Researcher: The target is 5-carboxymethyl-2-hydroxymuconate Delta-isomerase from Hyphomicrobiales: MPHFVIEYSARSETSPAIDFAVLMEQLGQAAADTGVVKLEDIKLRSIPFESFRLNDGSRSFLHLTVSLLAGRTPQQKAALALTCRATLVSLCPDINAVSVDIRDMDSHAYKKRVAKNRSLLT

The starting design is a 65-residue minibinder: HGRAEELRREIRQVNARMLSLAAQVARLARSGNDPEAQREIEELKQQYESAADELEELQAELASS

Structure prediction before any mutation:
């Protein structure tokens, strides 16, 4: 149920392209290793921004929003945020501005359905 | 450039320390409401933020080299 949404600057003169397959795999594993979320519950995706402005002169950004059901302690959320930030900086050393935000979802308002993949059942 | 290579090595070392500090916070956060664990978490968070400040300084120096 945790949703990891990565918003990023799609192109920078000073950065190589991000390998999102590797990034999402390692970020998901690092997050799960905190014990705050389970690996199988993590859903990741990225959103490129072709137009952006960073007023401090940075040329690139990557911002992670993690949305998870309410009920974790502030210290559990801090552990998750610190882990994710350090992991992203390590994987994306050429990104100028890296940030992470952890948000609670209302358990009364968040609903999901997961169906099995037909091809994986054979 | 020996200086740029040295800075990249220092950046990797500081990043590794930040990952280690975050892992320690995660382990202690599993302890629930233990007051000693909460104090240790606050100390580790301060060390993490100090390391993050050092990382920013190193990255700024590398960018200007």
């Amino acid at each position: 149920m945790p949703h990891f949404v990565i918003e990023y600057s799609a192109r920078s003169e000073t950065s190589p392209a991000i390998d999102f397959a590797v990034l999402m795999e390692q970020l998901g594993q690092a997050a799960a290793d905190t014990g705050v979320v389970k690996l199988e519950d993590i859903k990741l995706r990225s959103i490129p921004f072709e137009s952006f402005r960073l007023n401090d002169g940075s040329r690139s950004f990557l911002h992670l929003t993690v949305s998870l059901l309410a009920g974790r302690t502030p210290q559990q959320k801090a552990a998750l945020a610190l882990t994710c930030r350090a992991t992203l900086v390590s994987l994306c050393p050429d990104i100028n501005a890296v940030s992470v935000d952890i948000r609670d979802m209302d358990s009364h308002a968040y609903k999901k359905r997961v169906a099995k993949n037909r091809s994986l059942l054979t | 450039h020996g200086r740029a290579e040295e800075l990249r090595r220092e950046i990797r070392q500081v990043n590794a320390r930040m990952l280690s500090l975050a892992a320690q916070v995660a382990r202690l956060a599993r302890s629930g409401n233990d007051p000693e664990a909460q104090r240790e978490i606050e100390e580790l968070k301060q060390q993490y933020e100090s390391a993050a400040d050092e990382l920013e300084e190193l990255q700024a120096e590398l960018a200007s080299s």

How does it sit on the target?

Modeller: The structures and binding changes here are all computed predictions, not measurements. The binder lays two helices against a mostly helical surface. Its first helix follows the target from Ser90 to Gln75 and also reaches Asp33 and Thr34. Its second helix runs alongside, meeting target Gln75 and Leu82.

Researcher: Binder Ala26, in the first helix, rests against target Thr34. Is the A26M mutant predicted to bind more tightly than the starting design?

Modeller: No; predicted binding is far weaker, so alanine stays. The mutant cannot be placed reliably on the target. Methionine is probably too long for a spot where the proteins approach closely.

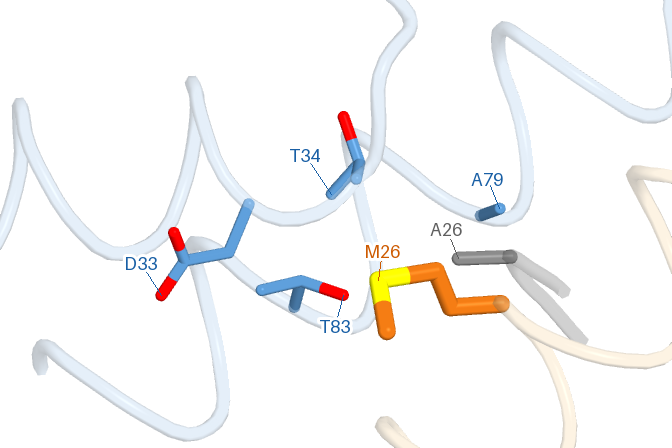
A26M, with the old side chain in gray, the new one in orange, and target Asp33, Thr34, Ala79 and Thr83 in blue. In every panel, a dashed line is a polar contact in that particular model; only those that persist from model to model count as bonds in the text.

Researcher: Next to it, binder Val25 sits on target Ala79. Is V25F good or bad for binding?

Modeller: Very bad, by the prediction, and it is dropped. No dependable bound arrangement emerges, perhaps because a rigid aromatic ring cannot fit where the compact valine does.

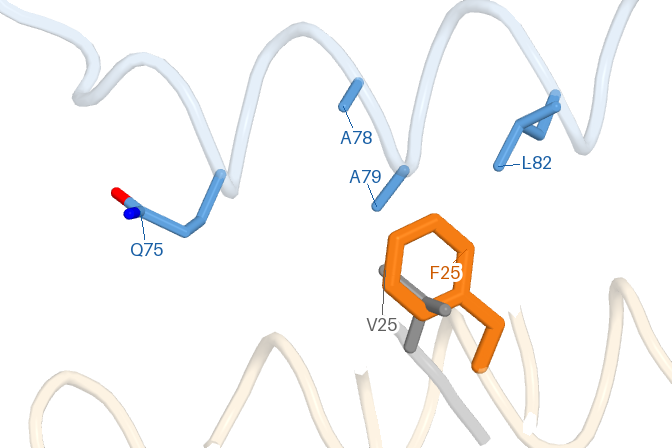
V25F beside target Gln75, Ala78, Ala79 and Leu82.

Researcher: Binder Asn15, in the first helix, touches target Ser90, while binder Leu55, in the second, grazes target Val89. Following N15V and L55Y, how does the binder compare with the starting design?

Modeller: It is predicted to bind better and becomes the best design so far. Val15 keeps the Ser90 contact, Tyr55 settles against Val89, and binder Lys45 now meets target Ala78. More nonpolar packing may explain the gain, though this mutant cannot separate the two substitutions.

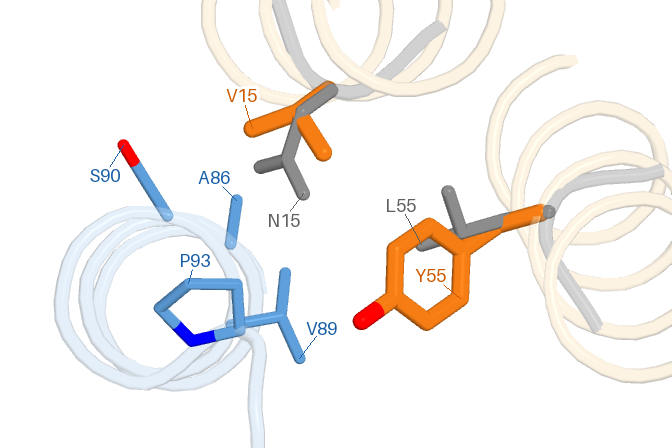
N15V and L55Y with target Ala86, Val89, Ser90 and Pro93.

Researcher: What consequence do V25W and A52Q have together? Binder Val25 lies on target Ala79, and binder Ala52, in the second helix, only brushes target Arg85.

Modeller: Modelled binding becomes much weaker, and neither is kept. Trp25 hydrogen-bonds to the backbone of target Gln75 and presses on Ala78, Ala79 and Leu82, while Gln52 still hardly reaches Arg85. Binder Lys45 leaves target Ala78, and binder Tyr48 loses its hydrogen bond to the target's Leu82 backbone. The tryptophan may crowd the second helix, which would fit the earlier trouble with phenylalanine.

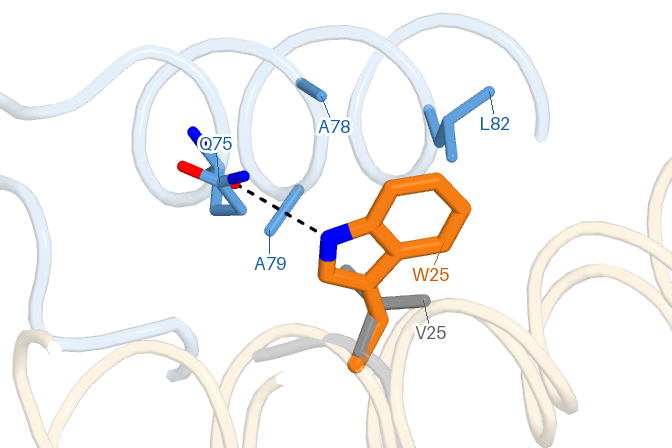
V25W beside target Gln75, Ala78, Ala79 and Leu82.

Researcher: Binder Ala22 nestles against target Leu82 and Thr83, and binder Gln38, in the second helix, hydrogen-bonds to target Gln75. Does the mutant with A22L and Q38E bind more tightly than the best design so far?

Modeller: No; it is expected to bind far more weakly and is set aside. Its position is too uncertain to read contacts from. Leucine could overfill the alanine's space, or glutamate could suffer from lacking glutamine's hydrogen-bond donor.

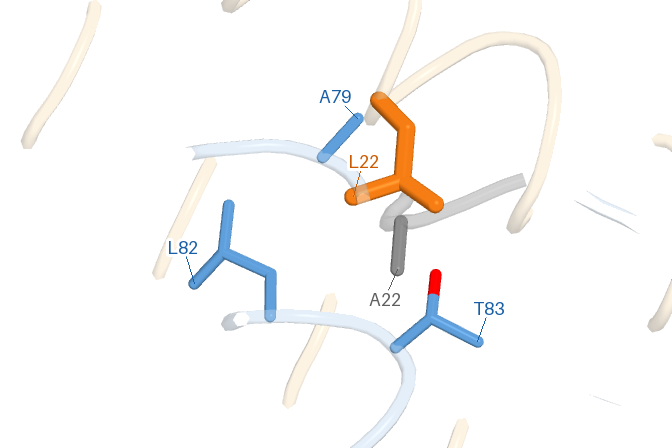
A22L near target Ala79, Leu82 and Thr83.

Researcher: Good or bad for binding: V15L, at the binder valine touching target Ser90?

Modeller: Bad, in the prediction, so valine remains. Leu15 still touches Ser90, and binder Tyr48 even gains contact with target Ala86, so the contacts don't explain the decline. The shorter, beta-branched valine may simply fit better.

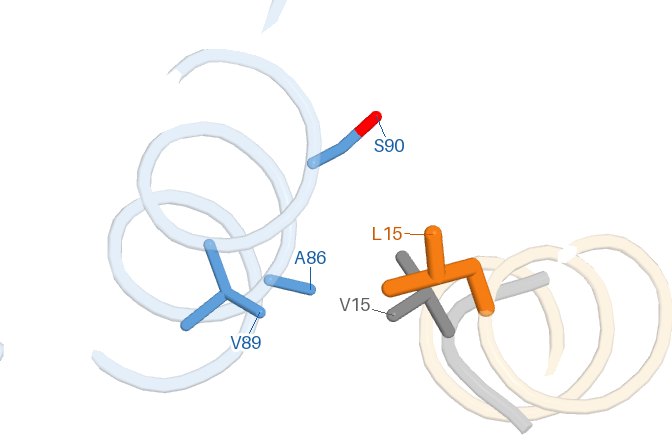
V15L with target Ala86, Val89 and Ser90.

Researcher: In the binder's second helix, Ile41 leans on target Gln75 and Tyr55 on target Val89. After I41V and Y55L, how does binding compare with the best design so far?

Modeller: The mutant is predicted to bind comparably, and Ile41 and Tyr55 are retained. Both smaller side chains keep the same partners. This hints that Val15 matters more than Tyr55 in the earlier gain, although the present substitutions could be offsetting each other.

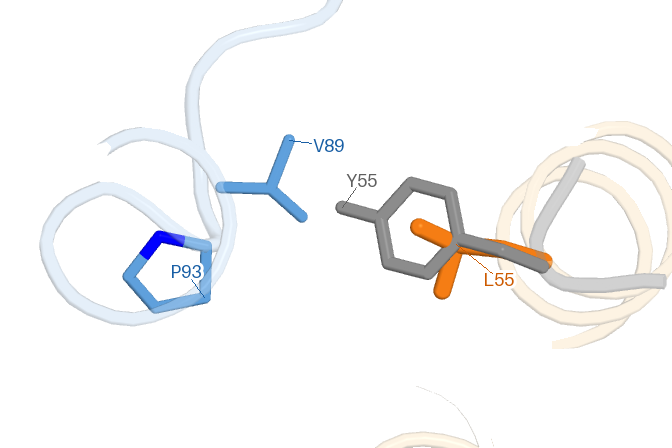
Y55L next to target Val89 and Pro93.

Researcher: Binder Ala52 is just within reach of target Arg85. What does A52D do to binding?

Modeller: Predicted binding becomes stronger, making this the best design so far. Asp52 forms a salt bridge with Arg85, and binder Glu56 now does so too, although binder Gln38 loses its packing against target Gln75. Pairing the positive arginine with negative carboxylates is the likely benefit.

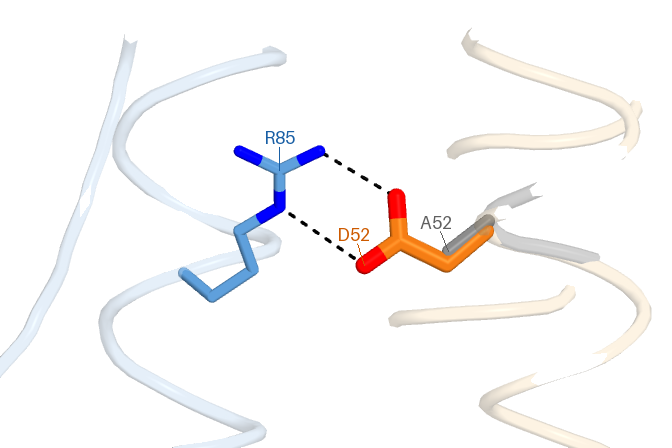
A52D beside target Arg85.

Researcher: Binder Met18, in the first helix, covers target Ala86, and binder Gln38 now only skims target Gln75. Do M18R and Q38H together give tighter binding?

Modeller: No; computed binding is much weaker, and both are discarded. There is no trustworthy bound structure. Putting a charged arginine against a nonpolar alanine is a plausible cause, but the histidine may contribute.

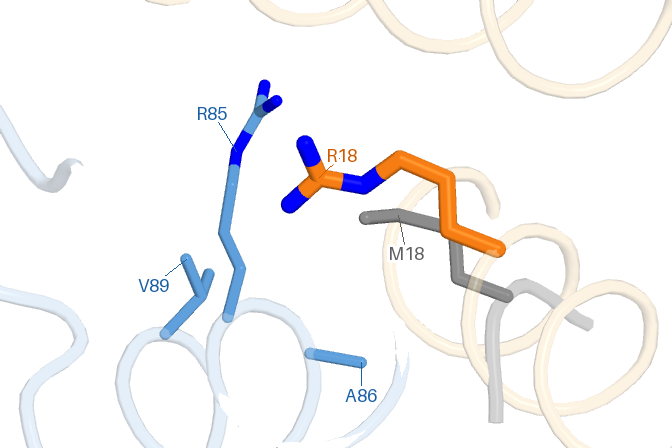
M18R with target Arg85, Ala86 and Val89.

Researcher: Binder Tyr48, in the second helix, lies against target Leu82 and hydrogen-bonds to the backbone of Leu82 and Ala86. Is Y48F good or bad?

Modeller: Neither, as modelled, so the best design so far keeps tyrosine. Phe48 has no hydroxyl for those hydrogen bonds, but its ring contacts target Leu82, Arg85 and Ala86. The broader packing seems to make up for the loss.

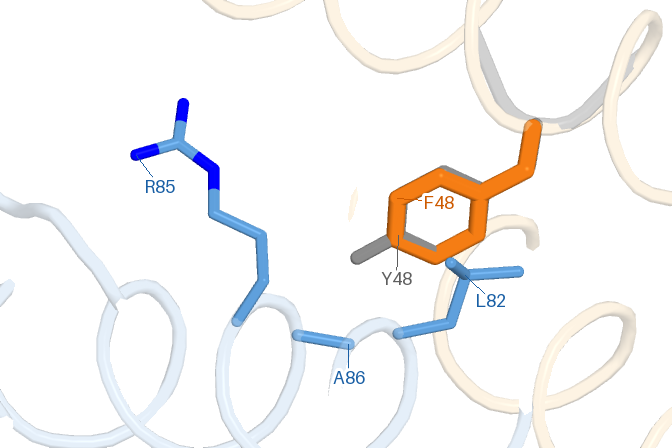
Y48F against target Leu82, Arg85 and Ala86.

Researcher: Y48N takes that same ring off target Leu82 altogether. How does this mutant compare with the best design so far?

Modeller: It is predicted to bind far worse and is not kept. Asn48 still touches Leu82 and hydrogen-bonds to target Arg85. That arginine also packs against binder Asp52 and trades its salt bridge with binder Glu56 for one with Glu49, while binder Val15 loses a contact with target Val89. Since phenylalanine is tolerated, the large ring is probably what counts here.

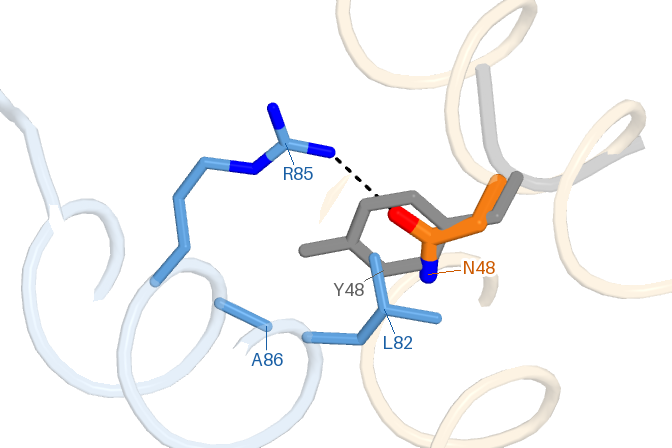
Y48N against target Leu82, Arg85 and Ala86.

Researcher: Binder Lys45, one helical turn away, rests on target Ala78. What is the consequence of K45L?

Modeller: Binding is expected to weaken, so lysine stays. Leu45 contacts target Leu82 instead, and binder Tyr48 loses its hydrogen bond to the target's Ala86 backbone. A branched side chain may disturb the neighbouring ring where the slender, flexible lysine does not.

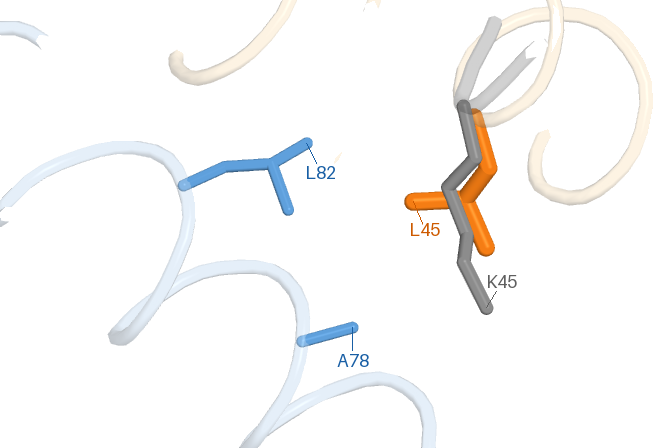
K45L with target Ala78 and Leu82.

Researcher: Binder Asp52 pairs with target Arg85, and binder Tyr55 sits on target Val89. Does the mutant with D52R and Y55K bind more tightly than the best design so far?

Modeller: No; predicted binding is far weaker, and neither is carried forward. The binder finds no convincing placement. Arg52 would be expected to repel Arg85, and Lys55 adds more positive charge nearby, though their shares of the loss are unknown.

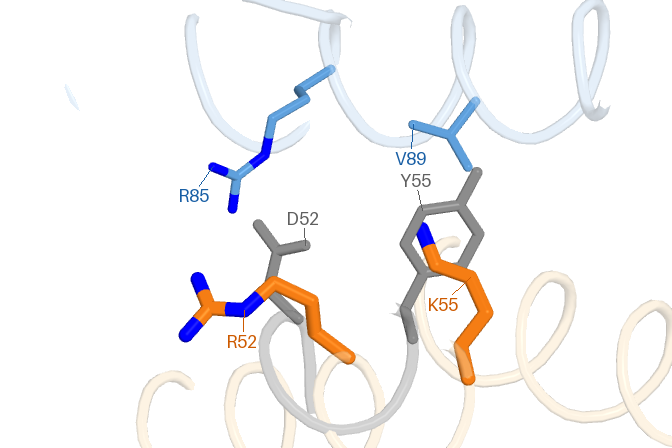
D52R and Y55K near target Arg85 and Val89.

Researcher: Good or bad: Y48F with Q59K? Binder Tyr48 bonds to the target backbone at Leu82 and Ala86, while binder Gln59, late in the second helix, scarcely meets target Pro93.

Modeller: Good, according to the prediction, and both enter the best design so far. Phe48 again lies across target Leu82, Arg85 and Ala86, and Lys59 hydrogen-bonds to the backbone of target loop residues Pro93 and Ile95. Because Y48F alone makes little difference, the gain probably comes from lysine offering its amino group to the loop's carbonyls.

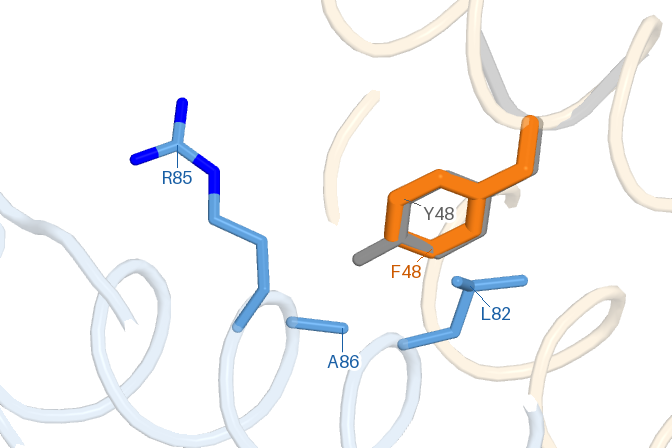
Y48F with target Leu82, Arg85 and Ala86.

Researcher: Binder Lys45 still contacts target Ala78. Following K45F, how does the binder compare with the best design so far?

Modeller: Its modelled binding is much worse, so lysine is retained. Like leucine, Phe45 contacts target Leu82 instead of Ala78. Bulky hydrophobic groups here may crowd a residue that binder Ala22 and Phe48 already cover.

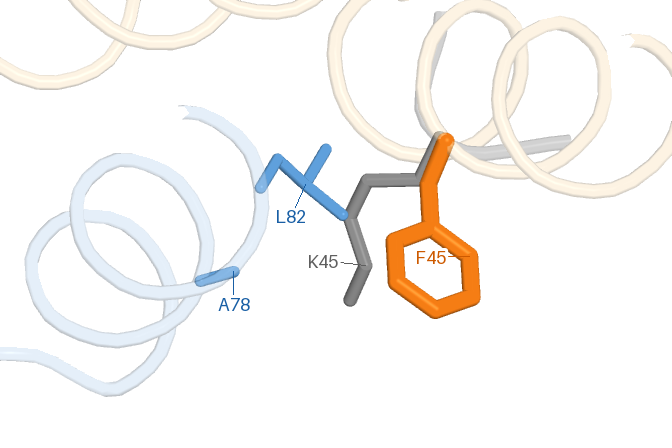
K45F with target Ala78 and Leu82.

Researcher: Binder Val15 touches target Val89 and Ser90. Farther along the first helix, binder Arg30 hydrogen-bonds to the backbone of target Asp33 and Thr34. What effect do V15S and R30E have?

Modeller: Predicted binding becomes far weaker, and both are dropped. Ser15 makes no lasting contact, and Glu30 only grazes target Thr34 and Gly35. Serine offers little nonpolar surface, while glutamate cannot donate hydrogen bonds to backbone carbonyls, so either could be responsible.

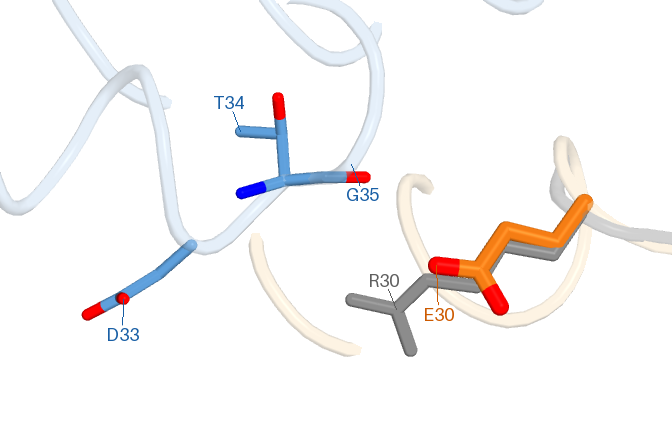
R30E beside target Asp33, Thr34 and Gly35.

Researcher: Binder Leu19, in the first helix, lies on target Ala86, and binder Tyr55 on target Val89. Is binding tighter with L19H and Y55L?

Modeller: No; it is computed to be weaker, and the best design so far stands. Both new residues keep those partners, but binder Val15 slips off Val89 and binder Met18 off Ala86. Binder Glu49 also replaces Glu56 at target Arg85. Y55L is tolerated in the earlier pairing, so I suspect the more polar histidine, though it is not tested alone.

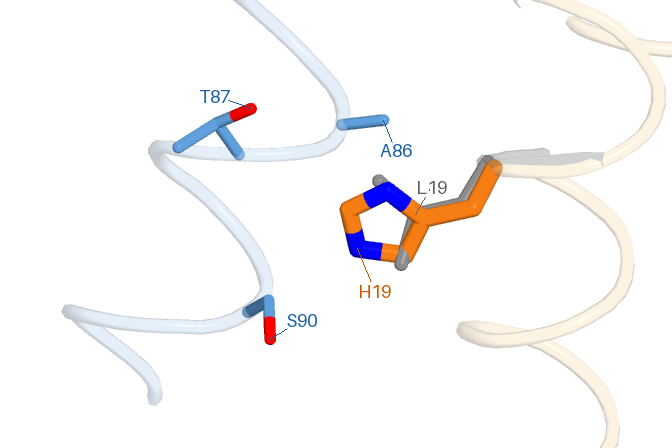
L19H near target Ala86, Thr87 and Ser90.

Researcher: Binder Met18 and Leu19 both press on target Ala86. Are M18W and L19S together good or bad?

Modeller: Very bad for predicted binding, so neither is adopted. The complex is too uncertain to describe. Tryptophan may be too bulky, serine too small and polar, or both.

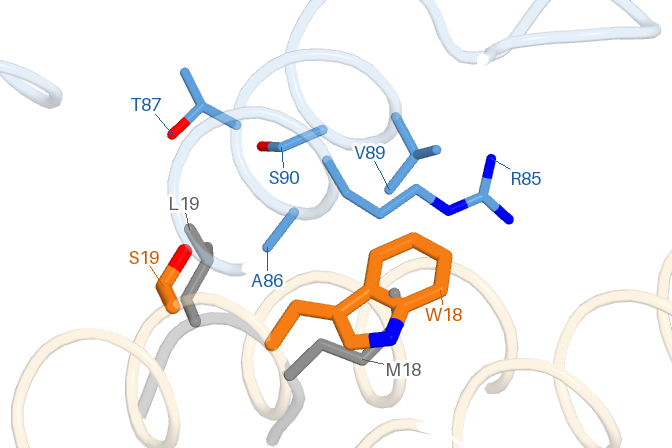
M18W and L19S, laid onto the earlier design's pose, with target Arg85, Ala86, Thr87, Val89 and Ser90.

Researcher: D52H and Y55E replace the binder's aspartate at target Arg85 and its tyrosine at target Val89. How does that mutant compare with the best design so far?

Modeller: It is expected to bind worse and is set aside. His52 touches Arg85 and Val89 without a salt bridge, and Glu55 stays on Val89, joined by binder Met18. Binder Glu49 again takes over from Glu56 at Arg85. Losing the aspartate's charge pairing may be costly, as may placing a carboxylate against valine.

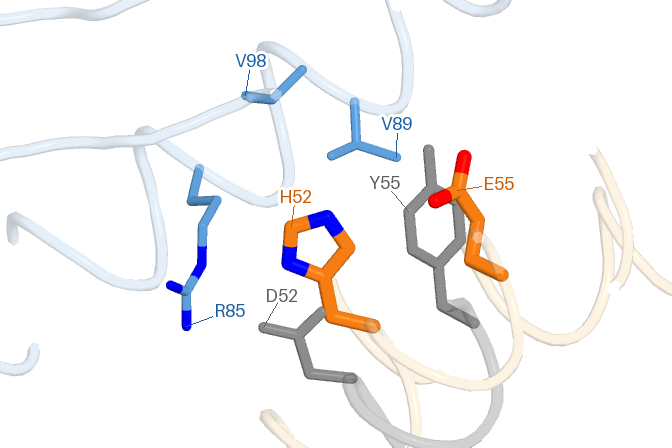
D52H and Y55E with target Arg85, Val89 and Val98.

Researcher: Which design is best overall?

Modeller: The one carrying N15V, Y48F, A52D, L55Y and Q59K. Its interface is modelled with confidence, and it is predicted to bind far better than the starting design: HGRAEELRREIRQVVARMLSLAAQVARLARSGNDPEAQREIEELKQQFESADDEYEELKAELASS

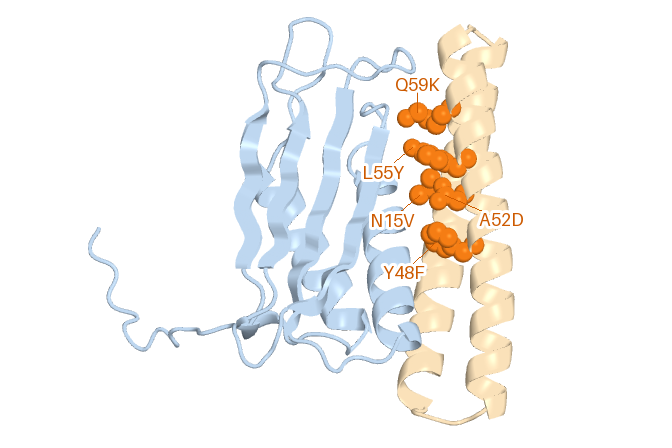
The whole final complex, with the target pale blue, the binder pale orange, and side chains that differ from the start as orange spheres.

Researcher: What does this target want from a binder?

Modeller: On the binder's first helix, the predictions favor small residues where the fit is close: Val25 on target Ala79, Ala26 on target Thr34, and probably Ala22 on target Leu82 and Thr83. They also favor a compact Val15 at target Val89 and Ser90. Paired substitutions suggest keeping the binder's nonpolar Met18 and Leu19 over target Ala86, and its Arg30 as a donor to the target backbone at Asp33 and Thr34.

On the second helix, they favor a flexible Lys45 at target Ala78, an aromatic ring at position 48 over target Leu82, the acidic Asp52 and Glu56 around target Arg85, and Lys59 reaching the target loop at Pro93 and Ile95. Binder position 55 appears to accept tyrosine or leucine against target Val89.

The predictions argue against bulky side chains at binder positions 25 and 26, large hydrophobic ones at 45, and a small polar one at 48. Less certainly, they disfavor polar residues over target Ala86 and positive charge facing target Arg85.